# Fitting a nanobody to the RsmG methyltransferase

Near its N-terminus, ribosomal RNA small subunit methyltransferase G (RsmG) from Campylobacter curvus presents a loop and neighbouring helices, where hydrophobic side chains mix with serines, threonines and acidic residues. Our nanobody covers this surface with its three binding loops, CDR1 to CDR3.

The target sequence: MIEIPSDFSEQTAKFTQILAKFNRVHSLTNYKNFDEQISDSISPLKWLKFYPETAIDVGSGAGFPAIFLAMILKDCRWWLFEPNAKKSSFLSYVKAELNLKNVSVKSCKIEACEPFVAQLITSRALMKTKELLKICRGFYDNETQILLYKGSSVEGELDGLDAQIYGVKNRNYVFLNVKRDWKENE

The starting nanobody: QLQLVESGGGLVQAGGSMRLSCAASRNIAVFSMGWHRQAPGKQRELVAKIWVLSITYADSVKGRFTISRDNTKNTVYLQMNSLKVEDTAVYYCAAYDLLYREDYWGQGTQVTVSS

Here is the predicted structure of the unmutated complex.
Amino acid sequence: MIEIPSDFSEQTAKFTQILAKFNRVHSLTNYKNFDEQISDSISPLKWLKFYPETAIDVGSGAGFPAIFLAMILKDCRWWLFEPNAKKSSFLSYVKAELNLKNVSVKSCKIEACEPFVAQLITSRALMKTKELLKICRGFYDNETQILLYKGSSVEGELDGLDAQIYGVKNRNYVFLNVKRDWKENE
Amino acid sequence: QLQLVESGGGLVQAGGSMRLSCAASRNIAVFSMGWHRQAPGKQRELVAKIWVLSITYADSVKGRFTISRDNTKNTVYLQMNSLKVEDTAVYYCAAYDLLYREDYWGQGTQVTVSS
């Protein structure tokens, strides 16, 4: 059973206050969907096979899911890859304001960064799964848990991959393991 | 898995005040907590909800009711001031587990506001 930090609701409230300030030019969330957005971000944690000590998030955007995962997995070091300057600046501001010592924001494309093997890889980006695996080459091995936040249709794009899928309405949480030398079409 | 126990209900004169408490059986930091009410002959309606950005109040109670939480005591409160006869209802504590996506309800406590 995953242990939820006692400060999670306070930290989340501060995050949403920061997001509200930025929403004057961006409609990133609305109030009626916020509980669902948080639940979407954190609910796959119940299916983790082990608690990671290192994690990366690819295409972190406005911080969904990675900021909330980092709030819960406080003993895990997180690298958030977000090449869009406005979004990475927002994430850096959030890190500082919330004092998220376990978070590092990388404002570069992941394929341009020096790789290291992480124990967990997360992504909610719109990229197809096999394309994600290509750009993340060097960041995973056969022990890495890969958690993808997919829409309602995942058929075909997971062919040949060792995947577990947990479906909730229009969301599919996909857990993968792949070898470091994985190659498409083999 | 989560038990919610309401207390503090009873009889109160119009214009008076009352405080409801909801004790949770475990850590509520991952829960969106709230109060709902059901008056005789009406559907259950949201009164107040707390978590995230949001304290939300129904229009009919805004300015008169205050929701708060104490995570160290696993307790949610509803302070009801300037009570009206139309506030008479059974008040239910509710919790939504953001991790497991489950709703939990207390058994309710009667609030009766007399003129």
């Amino acid at each position: 059973m995953i242990e939820i930090p006692s400060d999670f609701s306070e930290q989340t409230a501060k995050f949403t206050q920061i997001l509200a300030k930025f929403n004057r030019v961006h409609s990133l969330t609305n109030y009626k969907n916020f509980d669902e957005q948080i639940s979407d971000s954190i609910s796959p944690l119940k299916w983790l096979k082990f608690y990671p000590e290192t994690a990366i998030d690819v295409g972190s955007g406005a911080g969904f899911p990675a900021i909330f995962l980092a709030m819960i997995l406080k003993d895990c070091r997180w690298w958030l890859f977000e090449p869009n300057a406005k979004k990475s600046s927002f994430l850096s501001y959030v890190k500082a304001e919330l004092n998220l010592k376990n978070v590092s924001v990388k404002s570069c494309k992941i394929e341009a960064c020096e790789p290291f093997v992480a124990q967990l890889i997360t992504s909610r980006a719109l990229m197809k799964t096999k394309e994600l695996l290509k750009i993340c080459r060097g960041f995973y091995d056969n022990e890495t848990q890969i958690l993808l936040y997919k829409g309602s249709s995942v058929e075909g794009e997971l062919d040949g991959l060792d995947a577990q899928i947990y479906g909730v309405k229009n969301r599919n949480y996909v857990f993968l393991n792949v070898k470091r030398d994985w190659k498409e079409n083999e | 898995q989560l038990q919610l126990v309401e207390s503090g209900g009873g009889l109160v004169q119009a214009g008076g005040s009352m405080r409801l408490s909801c004790a949770a059986s475990r850590n509520i930091a991952v829960f969106s907590m709230g109060w709902h009410r059901q008056a005789p002959g009406k559907q259950r309606e949201l009164v107040a909800k707390i978590w995230v950005l949001s304290i939300t109040y129904a229009d009919s109670v805004k300015g008169r009711f205050t929701i708060s939480r104490d995570n160290t005591k696993n307790t949610v409160y509803l302070q009801m001031n300037s009570l009206k006869v139309e506030d008479t209802a059974v008040y239910y504590c509710a919790a939504y587990d953001l991790l497991y996506r489950e709703d939990y309800w207390g058994q309710g406590t009667q609030v009766t506001v007399s003129s």

Every structure and outcome here comes from computer prediction, with nothing measured at the bench. Numbering runs sequentially along each chain, without an antibody scheme. Each step mutates the parent, the best nanobody so far.

## 1. What do two isoleucines do in CDR2?

The mutations are L to I at position 53 and S to I at position 54, where the old residues touch target T16 and Y31, respectively. Predicted affinity is lower, so the parent stays. The variant cannot be placed reliably, leaving the cause unclear.

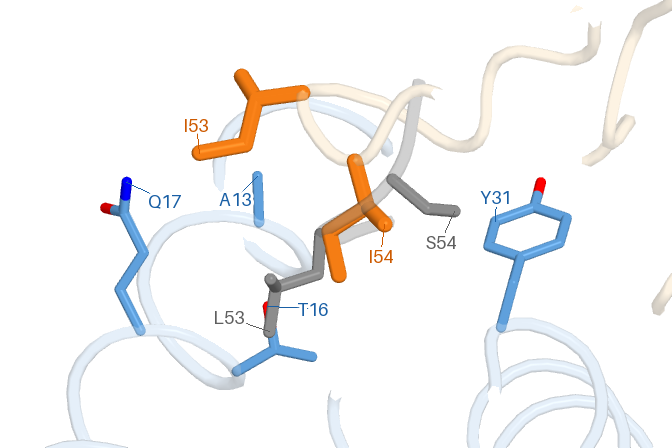
Isoleucines 53 and 54 (orange) and the old side chains (gray, overlaid on the new pose) appear with target T16 and Y31 (blue). Only one of the repeated predictions is pictured each time, with dashes for its possible hydrogen bonds; the text follows the consensus of the predictions, so the two can differ.

## 2. What happens with serine at position 101?

R to S at position 101 removes a CDR3 arginine that forms salt bridges with target E36 and D40 and hydrogen bonds with S39 and Y173. The variant is a far poorer predicted binder and is dropped. Its pose is uncertain, but serine may be too short to reach these polar partners.

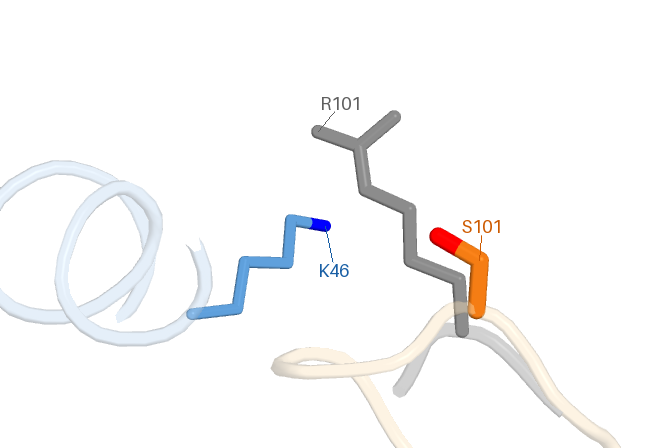
R to S at position 101 is shown with target K46, the parent overlaid on the new pose.

## 3. How does serine fare at position 53?

L to S at position 53 replaces the leucine resting against target T16. This probably reduces predicted affinity, and the parent stands. Serine touches target T16 and F34 and hydrogen-bonds to D35, but binder S54 leaves target Y31 and binder R101 loses its bond to target S39. Those losses may outweigh the gains.

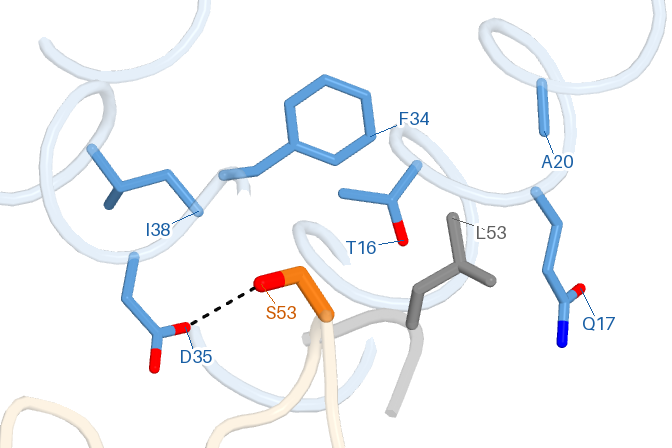
L to S at position 53 appears with target T16, F34 and D35.

## 4. What about two alanines in CDR2?

V to A at position 52 and L to A at position 53 trim side chains that touch target T12 and T16. The pair is expected to enhance affinity and joins the parent. Both contacts survive, and binder A52 also meets target A13. Small side chains may let the loop settle against this helix.

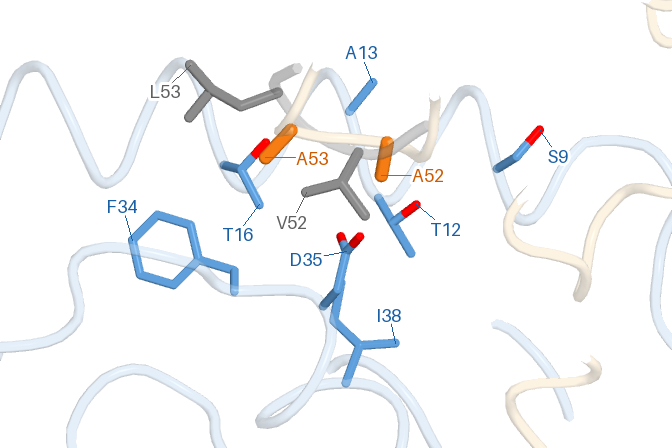
The new alanines at positions 52 and 53 are drawn with target T12, A13 and T16.

## 5. How do changes in CDR1 and CDR3 combine?

This step makes A to N at position 29, L to M at position 99 and R to W at position 101. In that order, the old residues contact target S6; I42, S43 and K46; and E36, S39, V168 and Y173. The variant is predicted to bind more weakly and is set aside.

Asparagine adds hydrogen bonds to target S6 and S9, and methionine reaches target I4 and L45. However, tryptophan cannot keep the salt bridge, and binder N27 loses its bond to the target I4 backbone. Either loss could matter.

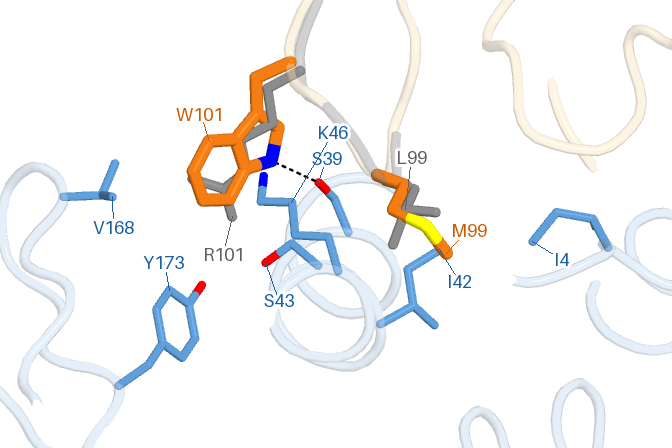
The new W101 and M99 appear with target I4, S39, I42 and Y173.

## 6. What follows from rearranging the bulky side chains?

The mutations are A to W at position 29, V to L at position 30 and W to Y at position 51. The first two sites touch target S6 and I4, while the third meets F8, S9 and D35. Predicted affinity is essentially unchanged, so the parent remains. CDR1 covers more of the target and tyrosine bonds to target T12, but hydrogen bonds lost from binder N27 and N71 may offset this.

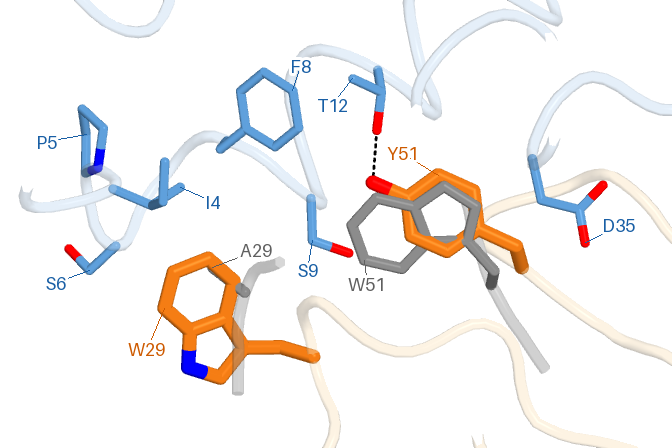
The new Y51 and W29 are shown with target P5, S6, T12 and D35.

## 7. How does CDR2 respond to two rings?

A to F at position 52 enlarges the residue facing target T12 and A13, and S to H at position 54 replaces one that grazes target D35. By the model, this variant is much less likely to bind, and it is discarded.

Phenylalanine contacts a broad patch including target F8, F34 and I38, and histidine meets target T16. Yet binder W51 leaves target F8, and binder R101 loses its salt bridge. The added bulk may shift the whole nanobody.

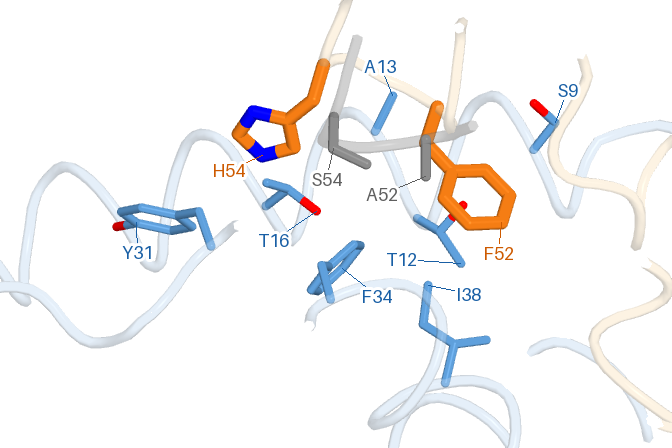
The new F52 and H54 are drawn with target T12, T16, F34 and I38.

## 8. What do tyrosine and leucine bring?

A to Y at position 53 alters the contact with target T16, while R to L at position 101 removes the partner of target E36, S39 and Y173. Predicted affinity falls sharply, and neither mutation is kept. No dependable pose emerges, though crowding at 53 and lost hydrogen bonding at 101 are both plausible.

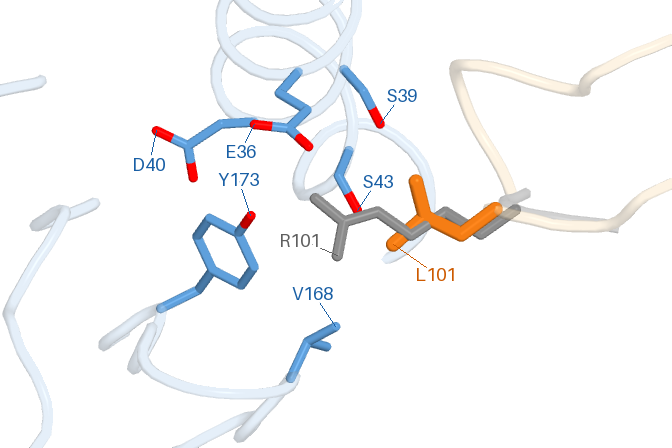
R to L at position 101 appears with target E36, S39 and Y173.

## 9. What if three side chains shrink?

Here we have W to F at position 51, A to G at position 52 and R to Q at position 101. Tryptophan touches target F8, S9 and D35, alanine touches T12 and A13, and arginine pairs with E36. The result is a better predicted binder and becomes the parent.

Phenylalanine keeps the packing and adds target T12, while glycine makes little contact. Glutamine retains the hydrogen bond to target S39 and lies against S43. The salt bridge thus seems dispensable here, although no single mutation can take the credit.

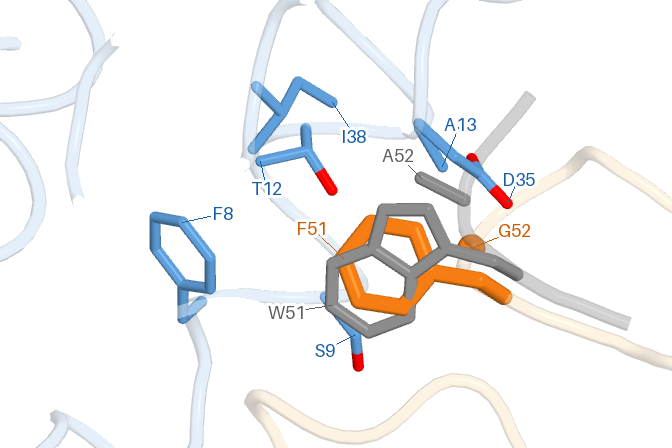
The new F51 and G52 are shown with target F8, S9, T12 and D35.

## 10. What comes of one mutation in each loop?

They are I to L at position 28, A to S at position 53 and Y to N at position 96. Isoleucine has no stable contact, alanine touches target A13, and tyrosine brushes target S39. The trio is expected to reduce affinity and is not retained. Serine bonds to target T16 and the other two find no lasting partner. Binder N27 and V30 lose contacts, suggesting a disturbed CDR1.

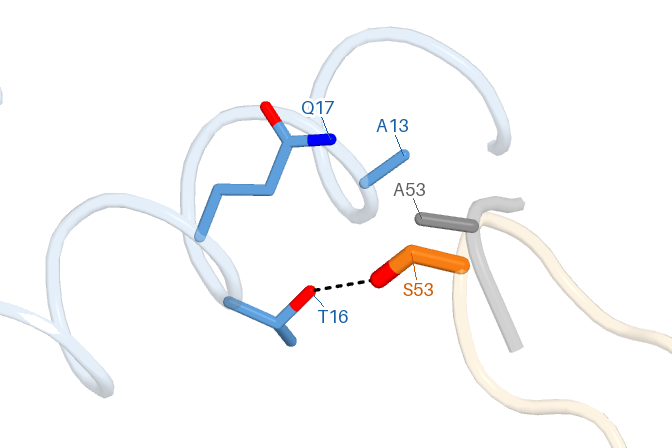
A to S at position 53 is drawn with target A13, T16 and Q17.

## 11. How do three conservative swaps play out?

A to S at position 29, L to V at position 99 and Y to F at position 100 alter residues touching target S6, the I2/I42/L45 patch and K46, respectively. Modelled affinity is far lower, so the parent holds. Without a trustworthy pose the cause is open, but valine may fall short of the hydrophobic patch.

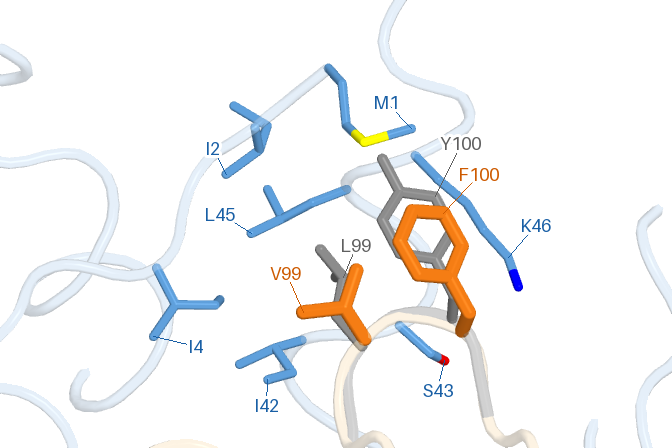
The new V99 and F100 appear with target I2, I42, L45 and K46.

## 12. What happens when leucine returns to position 53?

A to L at position 53 lengthens the side chain against target A13. The variant is probably a poorer predicted binder, and alanine stays. Leucine extends to target T16 and Q17, but binder F51 loses target F8 and D35, hinting that bulk here unseats the nearby ring.

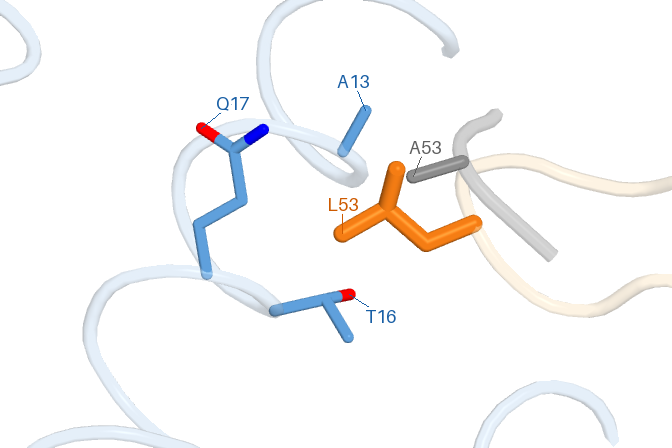
A to L at position 53 is shown with target A13, T16 and Q17.

## 13. What if alanine and glycine trade places?

A to G at position 29 removes a methyl group resting on target S6, and G to A at position 52 adds one where glycine skims target S9 and A13. Predicted affinity drops, and the parent is unchanged. Binder A52 packs against target T12 and A13, but G29 makes scant contact and binder V30 loses target F8. Flexible glycine may loosen CDR1.

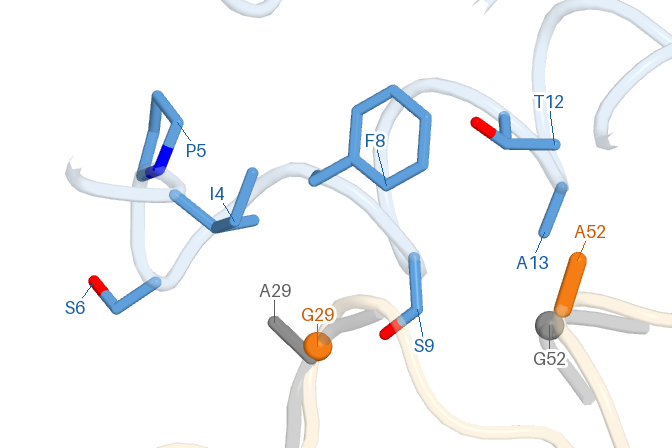
The new G29 and A52 are drawn with target S6, F8, T12 and A13.

## 14. What does alanine at position 52 do alone?

G to A at position 52 again replaces the glycine near target S9 and A13. This design is predicted to bind slightly more tightly and becomes the parent. The methyl meets target T12 and A13, probably filling a small gap. That points to glycine at position 29 as the liability in step 13.

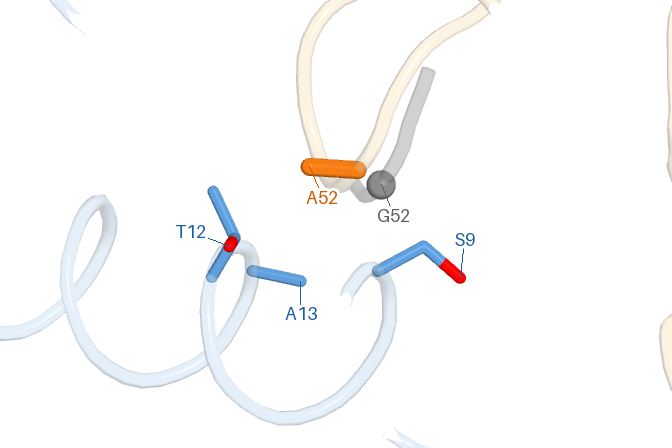
G to A at position 52 appears with target S9, T12 and A13.

## 15. How do isoleucine and methionine fare?

R to I at position 26 changes a residue with no consistent target contact, and A to M at position 53 replaces the methyl on target A13. The model makes binding less likely, so the parent stays. Isoleucine finds no steady partner, methionine adds target Q17, and binder Y100 loses target M1. Size at 53 may again matter, though the mutations are not separated.

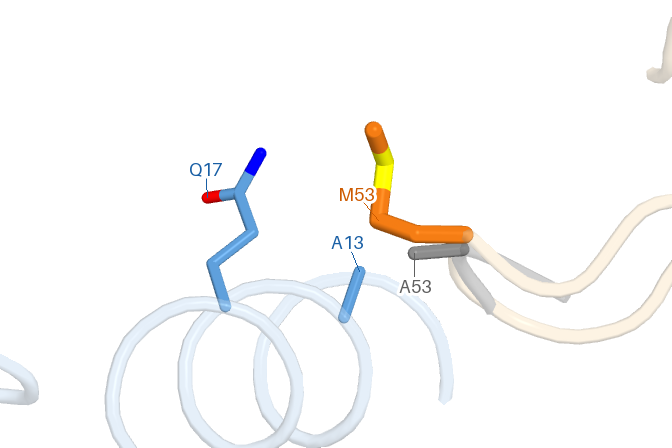
A to M at position 53 is shown with target A13 and Q17.

## What this target wants

The best design comes from step 14 and differs from the start by F51, A52, A53 and Q101. Its predicted affinity is far higher, and its interface is modelled with moderate confidence.

The final nanobody: QLQLVESGGGLVQAGGSMRLSCAASRNIAVFSMGWHRQAPGKQRELVAKIFAASITYADSVKGRFTISRDNTKNTVYLQMNSLKVEDTAVYYCAAYDLLYQEDYWGQGTQVTVSS

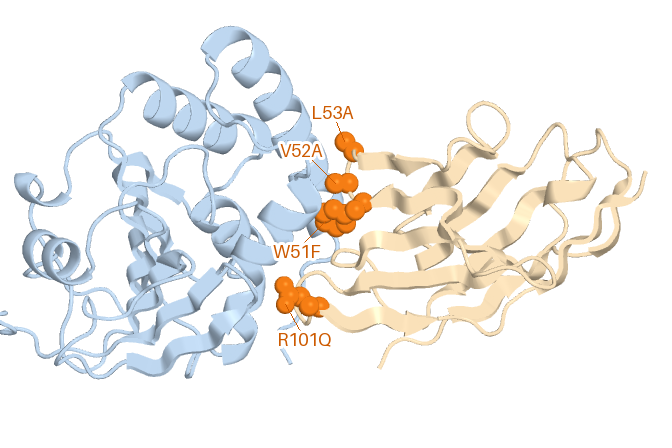
The final complex shows the target in pale blue and the binder in pale orange, with mutated side chains as orange spheres.

In CDR2, the predictions favor an aromatic ring at 51 against target T12, D35 and I38, followed by alanines at 52 and 53 beside target A13. In CDR3, they favor a long polar side chain at 101 that bonds to target S39, as the backbone of binder L98 does. Binder L99 covers target I2 and I42, and binder Y100 meets target M1 and K46.

The favored CDR1 keeps N27 bonded to the target I4 backbone, A29 on target S6 and V30 on target I4 and F8, while framework N71 bonds to target S9. The predictions argue against bulk at 52 or 53, glycine at 29, and short or hydrophobic residues at 101. Extra contacts at one position often come with losses at another.